Substitutions in a minibinder against an archaeal ferredoxin-type protein

The target is a 2Fe-2S ferredoxin-type domain-containing protein from Archaea.

Target sequence: MGGSLKNHHDTVSKCSTTVRFLRGSLPIGFSSGKIGLSIAEHAIEADISIPTNCTSGTCGTCLVRLVSGSIELPETLPPGLDDYLVDQGGILACCMSPTEDIVVDILPPI

Starting binder sequence: GQKEFDYYAREFSDIMKSEVKKSLKEFKKTRSLLVIIKFFLIFFKQHLYYKKLFKSSEKYLNQFLSLSKNMMKRHLHQFIKIANQ

A model of the two together, with the target as the first chain:
């Protein structure tokens, strides 16, 4: 999320963001890093293991659940994600990057 | 390569997205297990077709098998959610 005025309901991003990780309801770590780091890269920094197989979002193995905050999704969703999963908070850790602080559950929505 | 894999993976995903939409609509009306069975027969047929395209590359075969498994799980979950309504 780039800088924008409050009346557009957007949050102006800082130069870094914090991703907080849960396993279910249990906090298991966090990572603060520069804008552009993927959720998976944040997980590596926090010594948290998220399954991956590809990095393009095609296979969907890196599916996790967005608990709090927001994240920009591409206009065309990769094959590993669809509206059904997004409606349940699904996001792909390997290819999606926060621009604001978020909370992510590493247990996928399904 | 990678561009070819992404193309066929997208094609497979789009076909099954269209098929599951039709099957979910029919299942919601009929509650017939036959609808689910017919869908997964189509899924398996498409799975075998696309799997064949990647048999020469261990990397892309593994990525395809991961995609297919995740789609199967997702589509089953979609039917179960309707069944619980």
């Amino acid at each position: 999320m780039g800088g924008s005025l409050k009346n557009h309901h957007d949050t102006v991003s800082k130069c870094s963001t914090t991703v907080r990780f849960l396993r279910g309801s249990l906090p298991i770590g966090f990572s603060s890093g520069k804008i552009g780091l993927s959720i998976a890269e944040h997980a590596i920094e926090a010594d948290i293991s998220i399954p991956t197989n590809c990095t393009s979002g095609t296979c969907g193995t890196c599916l996790v659940r967005l608990v709090s905050g927001s994240i920009e999704l591409p206009e065309t969703l990769p094959p590993g994600l669809d509206d059904y999963l997004v409606d349940q908070g699904g996001i792909l850790a390997c290819c999606m990057s926060p621009t604001e602080d978020i909370v992510v559950d590493i247990l996928p929505p399904i | 390569g990678q561009k070819e894999f992404d193309y066929y993976a997208r094609e497979f995903s789009d076909i099954m997205k269209s098929e599951v939409k039709k099957s979910l609509k029919e299942f919601k009306k009929t509650r017939s297990l036959l609808v689910i069975i017919k869908f997964f027969l189509i899924f398996f047929k498409q799975h075998l077709y696309y799997k064949k395209l990647f048999k020469s590359s261990e990397k892309y075969l593994n990525q395809f098998l991961s995609l297919s498994k995740n789609m199967m799980k997702r589509h089953l979950h979609q039917f179960i959610k309707i069944a619980n309504q």

Nothing here has been measured, and every structure and outcome is a computed prediction.

The binder's Arg74, in helix 3, forms a salt bridge with target Asp82 and lies against Tyr84, Leu85 and Ile110. Can a variant changing arginine 74 to serine out-bind the starting design?

Yes, it is predicted to. Ser74 hydrogen-bonds to target Asp82 and touches Leu85. In helix 1, binder Lys17 now reaches target Leu81 and Asp82, and binder Arg10 meets target Pro78, although helix 3 loses hydrogen bonds to target Asn53 and Cys59. The smaller side chain may let the binder settle into a better position. This variant becomes the template, the best design so far, on which substitutions are made.

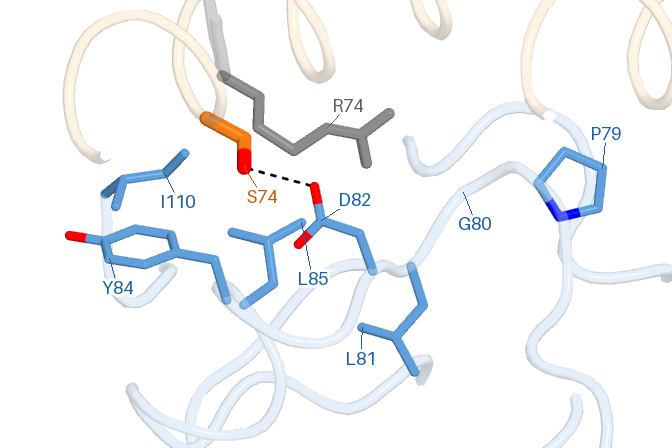
Arginine 74 (gray) to serine (orange), with target residues including Asp82, Tyr84 and Leu85 in blue. These views use one predicted model apiece and draw its polar contacts as dashes; the description keeps to bonds found in a majority of the models.

Ser13, in the binder's helix 1, rests on target Pro79. What happens to binding on changing serine 13 to lysine?

Predicted binding deteriorates, so serine stays. Lys13 hydrogen-bonds to the target backbone at Pro79 and Leu81, but binder Lys17 loses target Leu81 and Asp82, and binder Leu67 leaves Pro79. The new lysine seems to compete with its neighbour for the same loop.

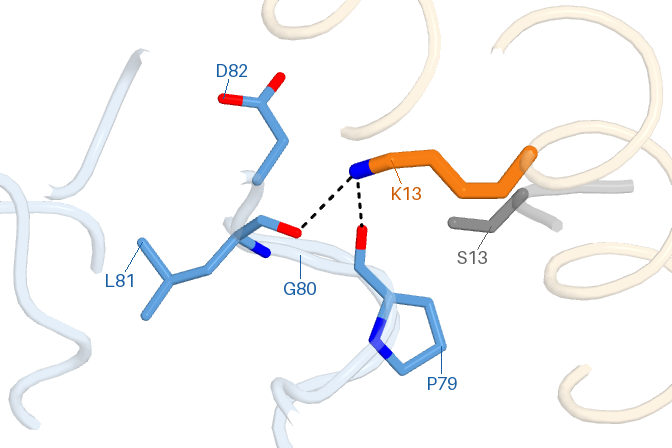
Serine 13 to lysine, beside target Pro79, Leu81 and Asp82.

Binder Leu67, in helix 3, touches target Cys59 and Pro79 and shares a backbone hydrogen bond with Cys59. What verdict would you give leucine 67 to proline?

Unfavourable; modelled binding goes down, and leucine is kept. Pro67 touches the same residues, but the backbone bond disappears, as does one from binder Ser66 to target Cys59. New contacts form elsewhere with target Thr61, Pro79 and Gly80. Proline lacks an amide hydrogen and probably distorts this stretch of helix.

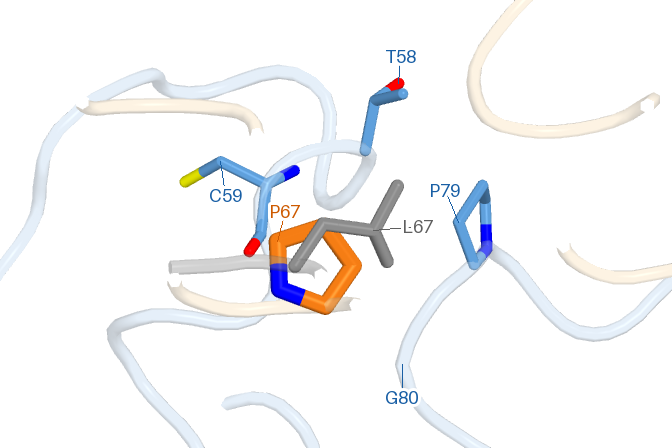
Leucine 67 to proline, with target Cys59 and Pro79.

In helix 1, binder Arg10 hydrogen-bonds to the backbone of target Leu77 and lies along Pro78 and Pro79. Which verdict describes the expected binding consequence of arginine 10 to asparagine?

None. Asn10 retains only the contact with target Pro79, yet the variant fares about as well, suggesting that arginine's longer reach adds little. The template keeps Arg10.

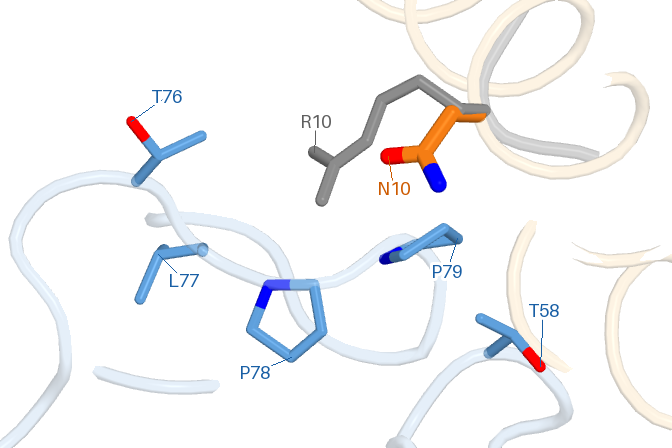
Arginine 10 to asparagine, near target Leu77, Pro78 and Pro79.

Further along helix 1, binder Lys17 hydrogen-bonds to the backbone of target Leu81 and leans on Asp82. Can the lysine 17 to glycine variant out-bind the template?

No, it falls far short in the prediction and is dropped. Gly17 makes no lasting contact with the target. Losing a hydrogen-bond donor and a positive charge beside an aspartate is the likely cost, and glycine may also loosen the helix.

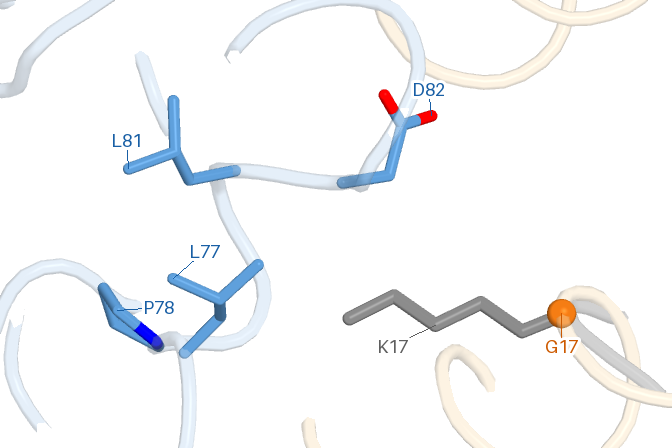
Lysine 17 to glycine, opposite target Leu81 and Asp82.

Asn70, in the binder's helix 3, hydrogen-bonds to the backbone of target Gly60. How does binding respond to changing asparagine 70 to leucine?

Binding is predicted to improve, and Leu70 joins the template. It gives up the hydrogen bond but nestles among target Gly60, Leu63, Gly80, Leu85 and Ile110. This patch is largely nonpolar, so covering it with a hydrophobic side chain is probably worth more than a polar bond that water could also supply.

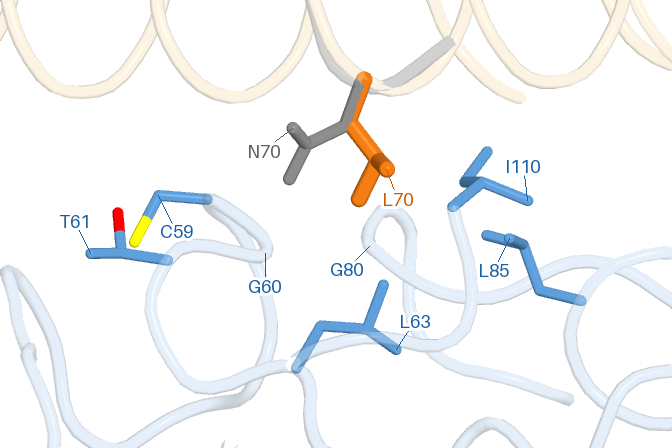
Asparagine 70 to leucine, among target Gly60, Leu63, Leu85 and Ile110.

Binder Asp6, early in helix 1, hydrogen-bonds to target Ser56 and Thr58. What is your verdict on aspartate 6 to histidine?

Unfavourable; computed binding drops, and aspartate remains. His6 still bonds to target Thr58 and now touches Pro79, whose backbone gains a bond from binder Ser13, but the link to target Ser56 is gone. A compact carboxylate seems better suited than a ring to engaging both hydroxyls.

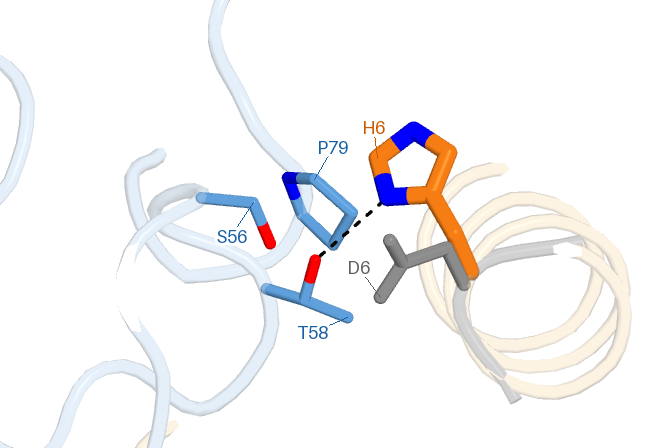
Aspartate 6 to histidine, with target Ser56, Thr58 and Pro79.

Along the binder's helix 3, Leu70 covers the nonpolar patch, Lys73 touches target Ile110 and bonds to its backbone, and Gln78 rests on target Tyr84. What verdict sums up the expected effect of combining leucine 70 to arginine, lysine 73 to leucine and glutamine 78 to arginine?

Decline. The predicted loss is large, and none of these is kept. Arg70 bonds to the backbone of target Gly60 and touches Leu63 and Pro108, but leaves Gly80, Leu85 and Ile110. Binder Leu73 only grazes target Ile110, while binder Arg78 stays on target Tyr84. A charge in the nonpolar patch is a plausible cause, though the substitutions cannot be judged separately.

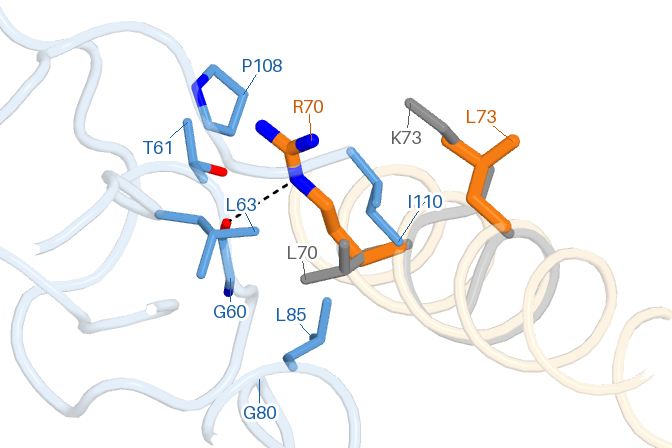
Leucine 70 to arginine and lysine 73 to leucine, near target Gly60, Leu63, Pro108 and Ile110.

Binder Ser66, in helix 3, hydrogen-bonds to target Thr61 and the backbone of Cys59. Can the serine 66 to histidine variant out-bind the template?

No, the prediction is roughly a tie, and the template stands. His66 keeps the bond to target Cys59 and lies against Gly60 and Thr61, while binder Leu67 loses its backbone bond to Cys59. Added surface contact may offset the lost hydrogen bonding.

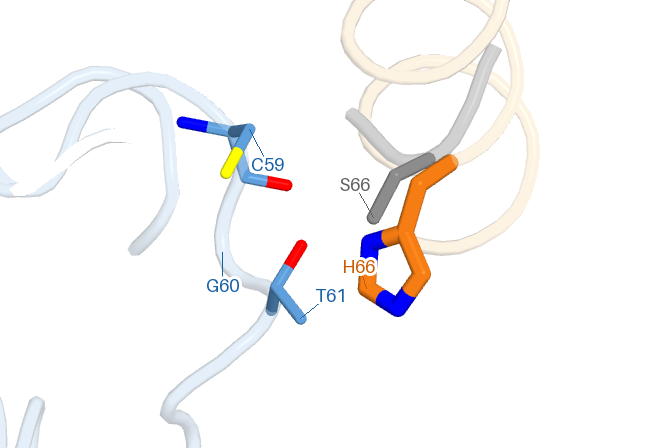
Serine 66 to histidine, beside target Cys59, Gly60 and Thr61.

In helix 3, binder Leu70 sits in the nonpolar patch and Lys73 holds target Ile110, whereas binder Leu76 has no consistent target contact. What happens to binding with leucine 70 to asparagine, lysine 73 to leucine and leucine 76 to phenylalanine together?

Modelled binding weakens, and the variant is set aside. Asn70 bonds to the backbone of target Gly60 and touches Ile110, abandoning most of the patch. Binder Leu73 touches target Ile110 without a hydrogen bond, and binder Phe76 stays off the target. Since leucine alone outperformed asparagine at position 70, that reversal probably contributes; the share of the other substitutions is unknown.

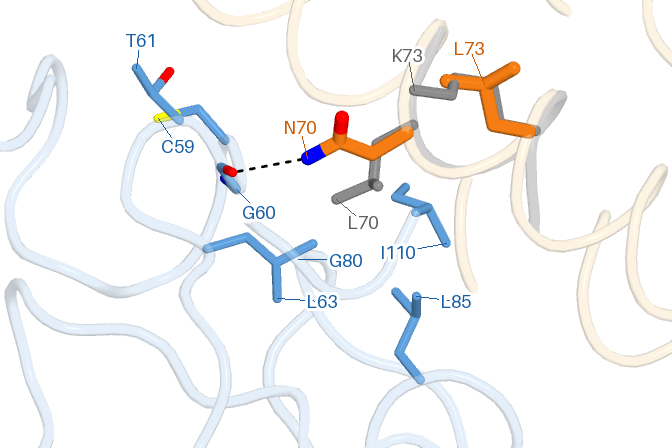
Leucine 70 to asparagine and lysine 73 to leucine, with target Gly60, Leu85 and Ile110.

Binder Phe5, in helix 1, touches target Thr58. Binder Ser57 lies in a loop without steady target contact, and binder Ser66 bonds to target Cys59 and Thr61. What verdict would you give phenylalanine 5 to tyrosine, serine 57 to asparagine and serine 66 to threonine in combination?

Favourable; predicted binding goes up, and all three enter the template. Tyr5 adds a hydrogen bond to the backbone of target Thr58, Asn57 remains off the interface, and Thr66 exchanges serine's bonds for simple contact with target Thr61. Binder Lys17 also gains a bond to the backbone of target Pro78, and binder Gln63 one to target Asn53. The tyrosine hydroxyl may help, but no single substitution can be credited.

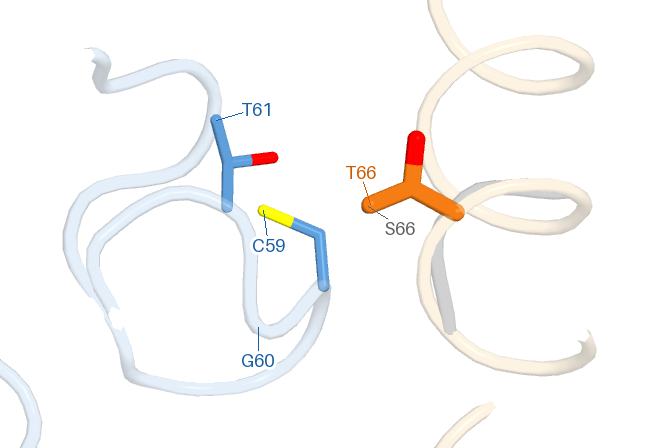
Serine 66 to threonine, beside target Cys59, Gly60 and Thr61.

The binder's Ser74 hydrogen-bonds to target Asp82 and touches Leu85. What is the expected binding consequence of serine 74 to methionine?

Decline. The computed drop is steep, so serine stays. The binder cannot be placed reliably on the target, leaving no contacts to explain the result. With arginine also faring worse than serine, this position may prefer a small side chain.

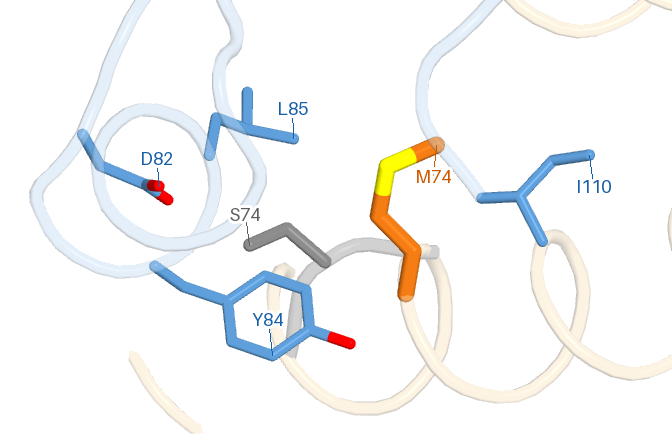
Serine 74 to methionine, with target Asp82, Tyr84, Leu85 and Ile110.

Binder Ser13 still rests on target Pro79, in a template that now includes Leu70 and Tyr5. Can the serine 13 to lysine variant out-bind this template?

No, it is predicted to fall far short, and is discarded. Lys13 again bonds to the target backbone at Pro79 and Leu81, while binder Lys17 loses its hold on target Pro78, Leu81 and Asp82. Seeing this displacement in both templates strengthens the inference that the lysines compete.

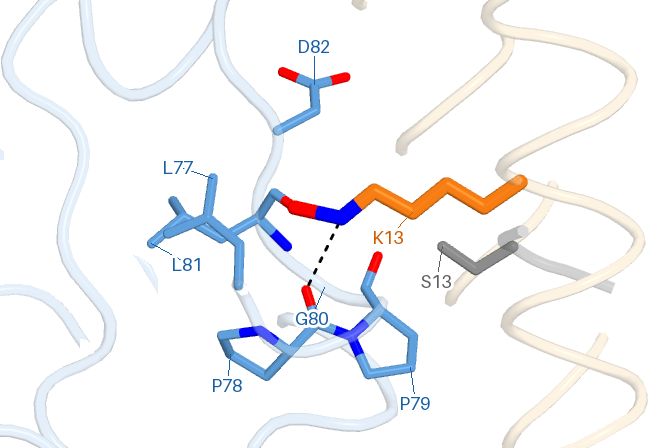
Serine 13 to lysine, along the target loop from Leu77 to Asp82.

In the current template, binder Arg10 touches only target Pro79. What happens to binding on changing arginine 10 to glutamine?

Predicted binding stays about level, and arginine is retained. Gln10 also touches target Pro79, though binder Thr66 slips off target Thr61. As with asparagine, the result suggests that position 10 needs neither a positive charge nor great length.

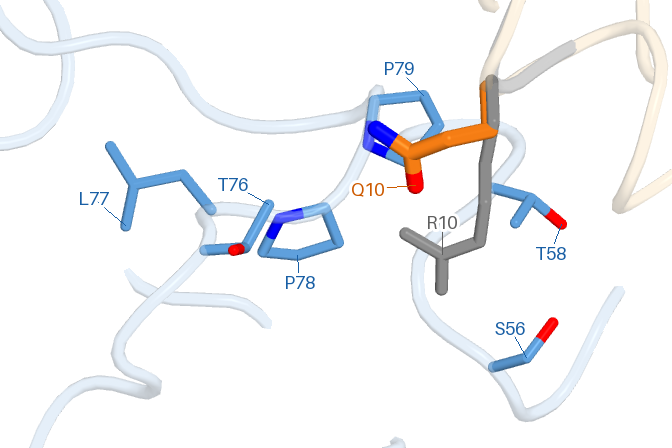
Arginine 10 to glutamine, near target Leu77, Pro78 and Pro79.

Late in helix 3, binder Gln78 now hydrogen-bonds to target Asp82 as well as touching Tyr84. How would you judge glutamine 78 to phenylalanine?

Unfavourable; modelled binding goes down sharply, so glutamine stays. Phe78 lies against target Asp82, Asp83 and Tyr84 without the hydrogen bond. Binder Thr66 loses target Thr61, and binder Leu70 loses target Gly60. A nonpolar ring is probably a poor neighbour for these carboxylates, and its bulk may shift the helix.

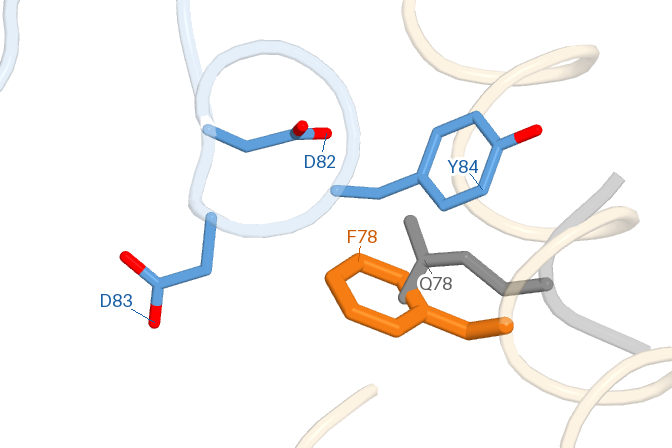
Glutamine 78 to phenylalanine, with target Asp82, Asp83 and Tyr84.

Ala9, in the binder's helix 1, only brushes target Thr58 and Pro79. Which word describes the expected binding consequence of alanine 9 to tyrosine?

Decline. The predicted loss is large, and alanine is kept. Tyr9 presses on target Thr58, but binder Ser74 loses target Leu85 and binder Gln78 loses its bond to target Asp82. Binder Gln63 also switches its bond to the backbone of target Asn53. The ring may act as a wedge that disturbs distant contacts.

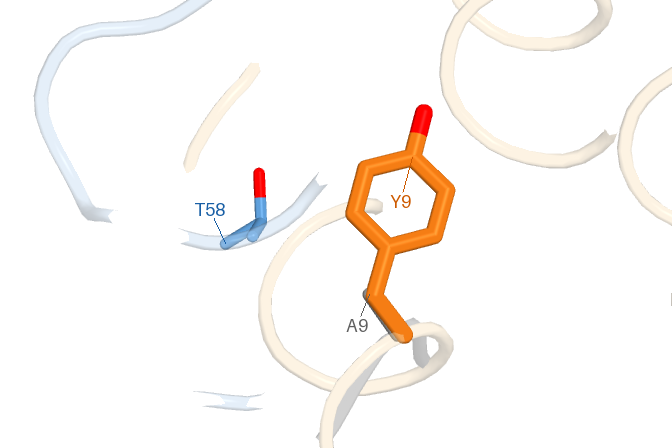
Alanine 9 to tyrosine, beside target Thr58.

Binder Leu67 still lies against target Cys59 and Pro79, with its backbone bond to Cys59. Can the leucine 67 to phenylalanine variant out-bind the template?

No, its computed binding is far weaker, and leucine remains. Phe67 spreads across target Thr58, Cys59, Pro79 and Gly80 but loses the backbone bond. Binder Lys17 lets go of target Pro78, while binder Gln63 leaves target Cys54 and shifts its bond to the Asn53 backbone. Although it touches more residues, the ring is probably too bulky for this space.

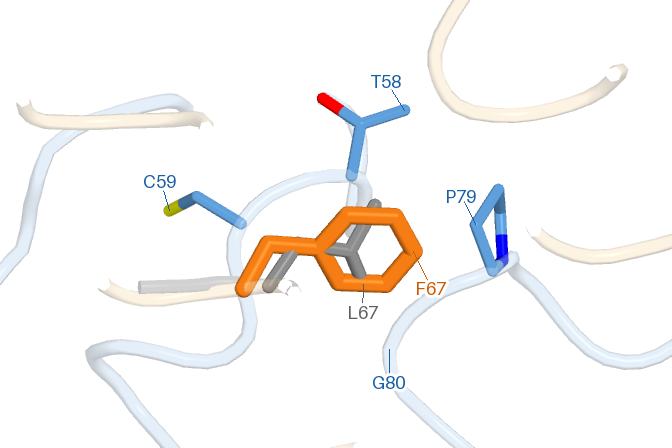
Leucine 67 to phenylalanine, among target Thr58, Cys59, Pro79 and Gly80.

The best design overall carries phenylalanine 5 to tyrosine, serine 57 to asparagine, serine 66 to threonine, asparagine 70 to leucine and arginine 74 to serine. It is predicted to bind far better than the starting design, with a confidently modelled interface.

Final binder sequence: GQKEYDYYAREFSDIMKSEVKKSLKEFKKTRSLLVIIKFFLIFFKQHLYYKKLFKSNEKYLNQFLTLSKLMMKSHLHQFIKIANQ

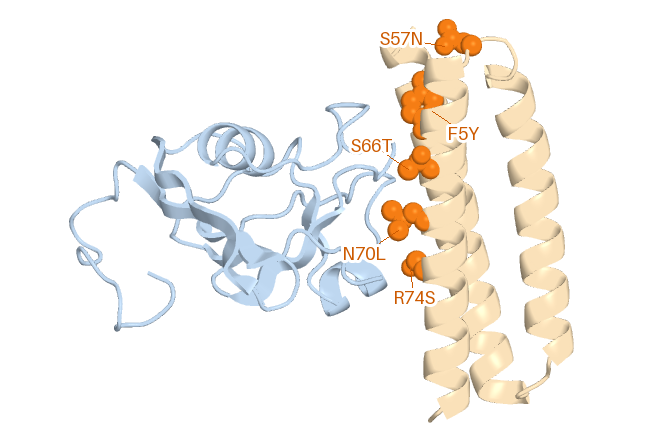
The final complex, with the target pale blue, the binder pale orange and the side chains that differ from the start as orange spheres.

The predictions favour a binder whose helices 1 and 3 fit closely against the target's loops, with aliphatic side chains at the centre. Binder Leu67 suits the space by target Cys59 and Pro79, and binder Leu70 covers target Leu63, Leu85 and Ile110.

Around that centre, they favour hydrogen-bonding side chains: binder Asp6 for target Ser56 and Thr58, binder Lys17 for the target backbone at Pro78 and Leu81, and binder Ser74 and Gln78 for target Asp82. The binder's Tyr5, Gln63, Thr66, Lys73 and His77 also line the interface, though their individual worth is untested. Binder position 10 tolerates shorter polar residues, and position 66 appears accommodating too.

On the binder, the predictions favour keeping positions 9, 13 and 74 small, and avoiding glycine at 17, histidine at 6, proline at 67 and phenylalanine at 67 or 78. Added contacts tend not to help when they dislodge those already holding the target's loops.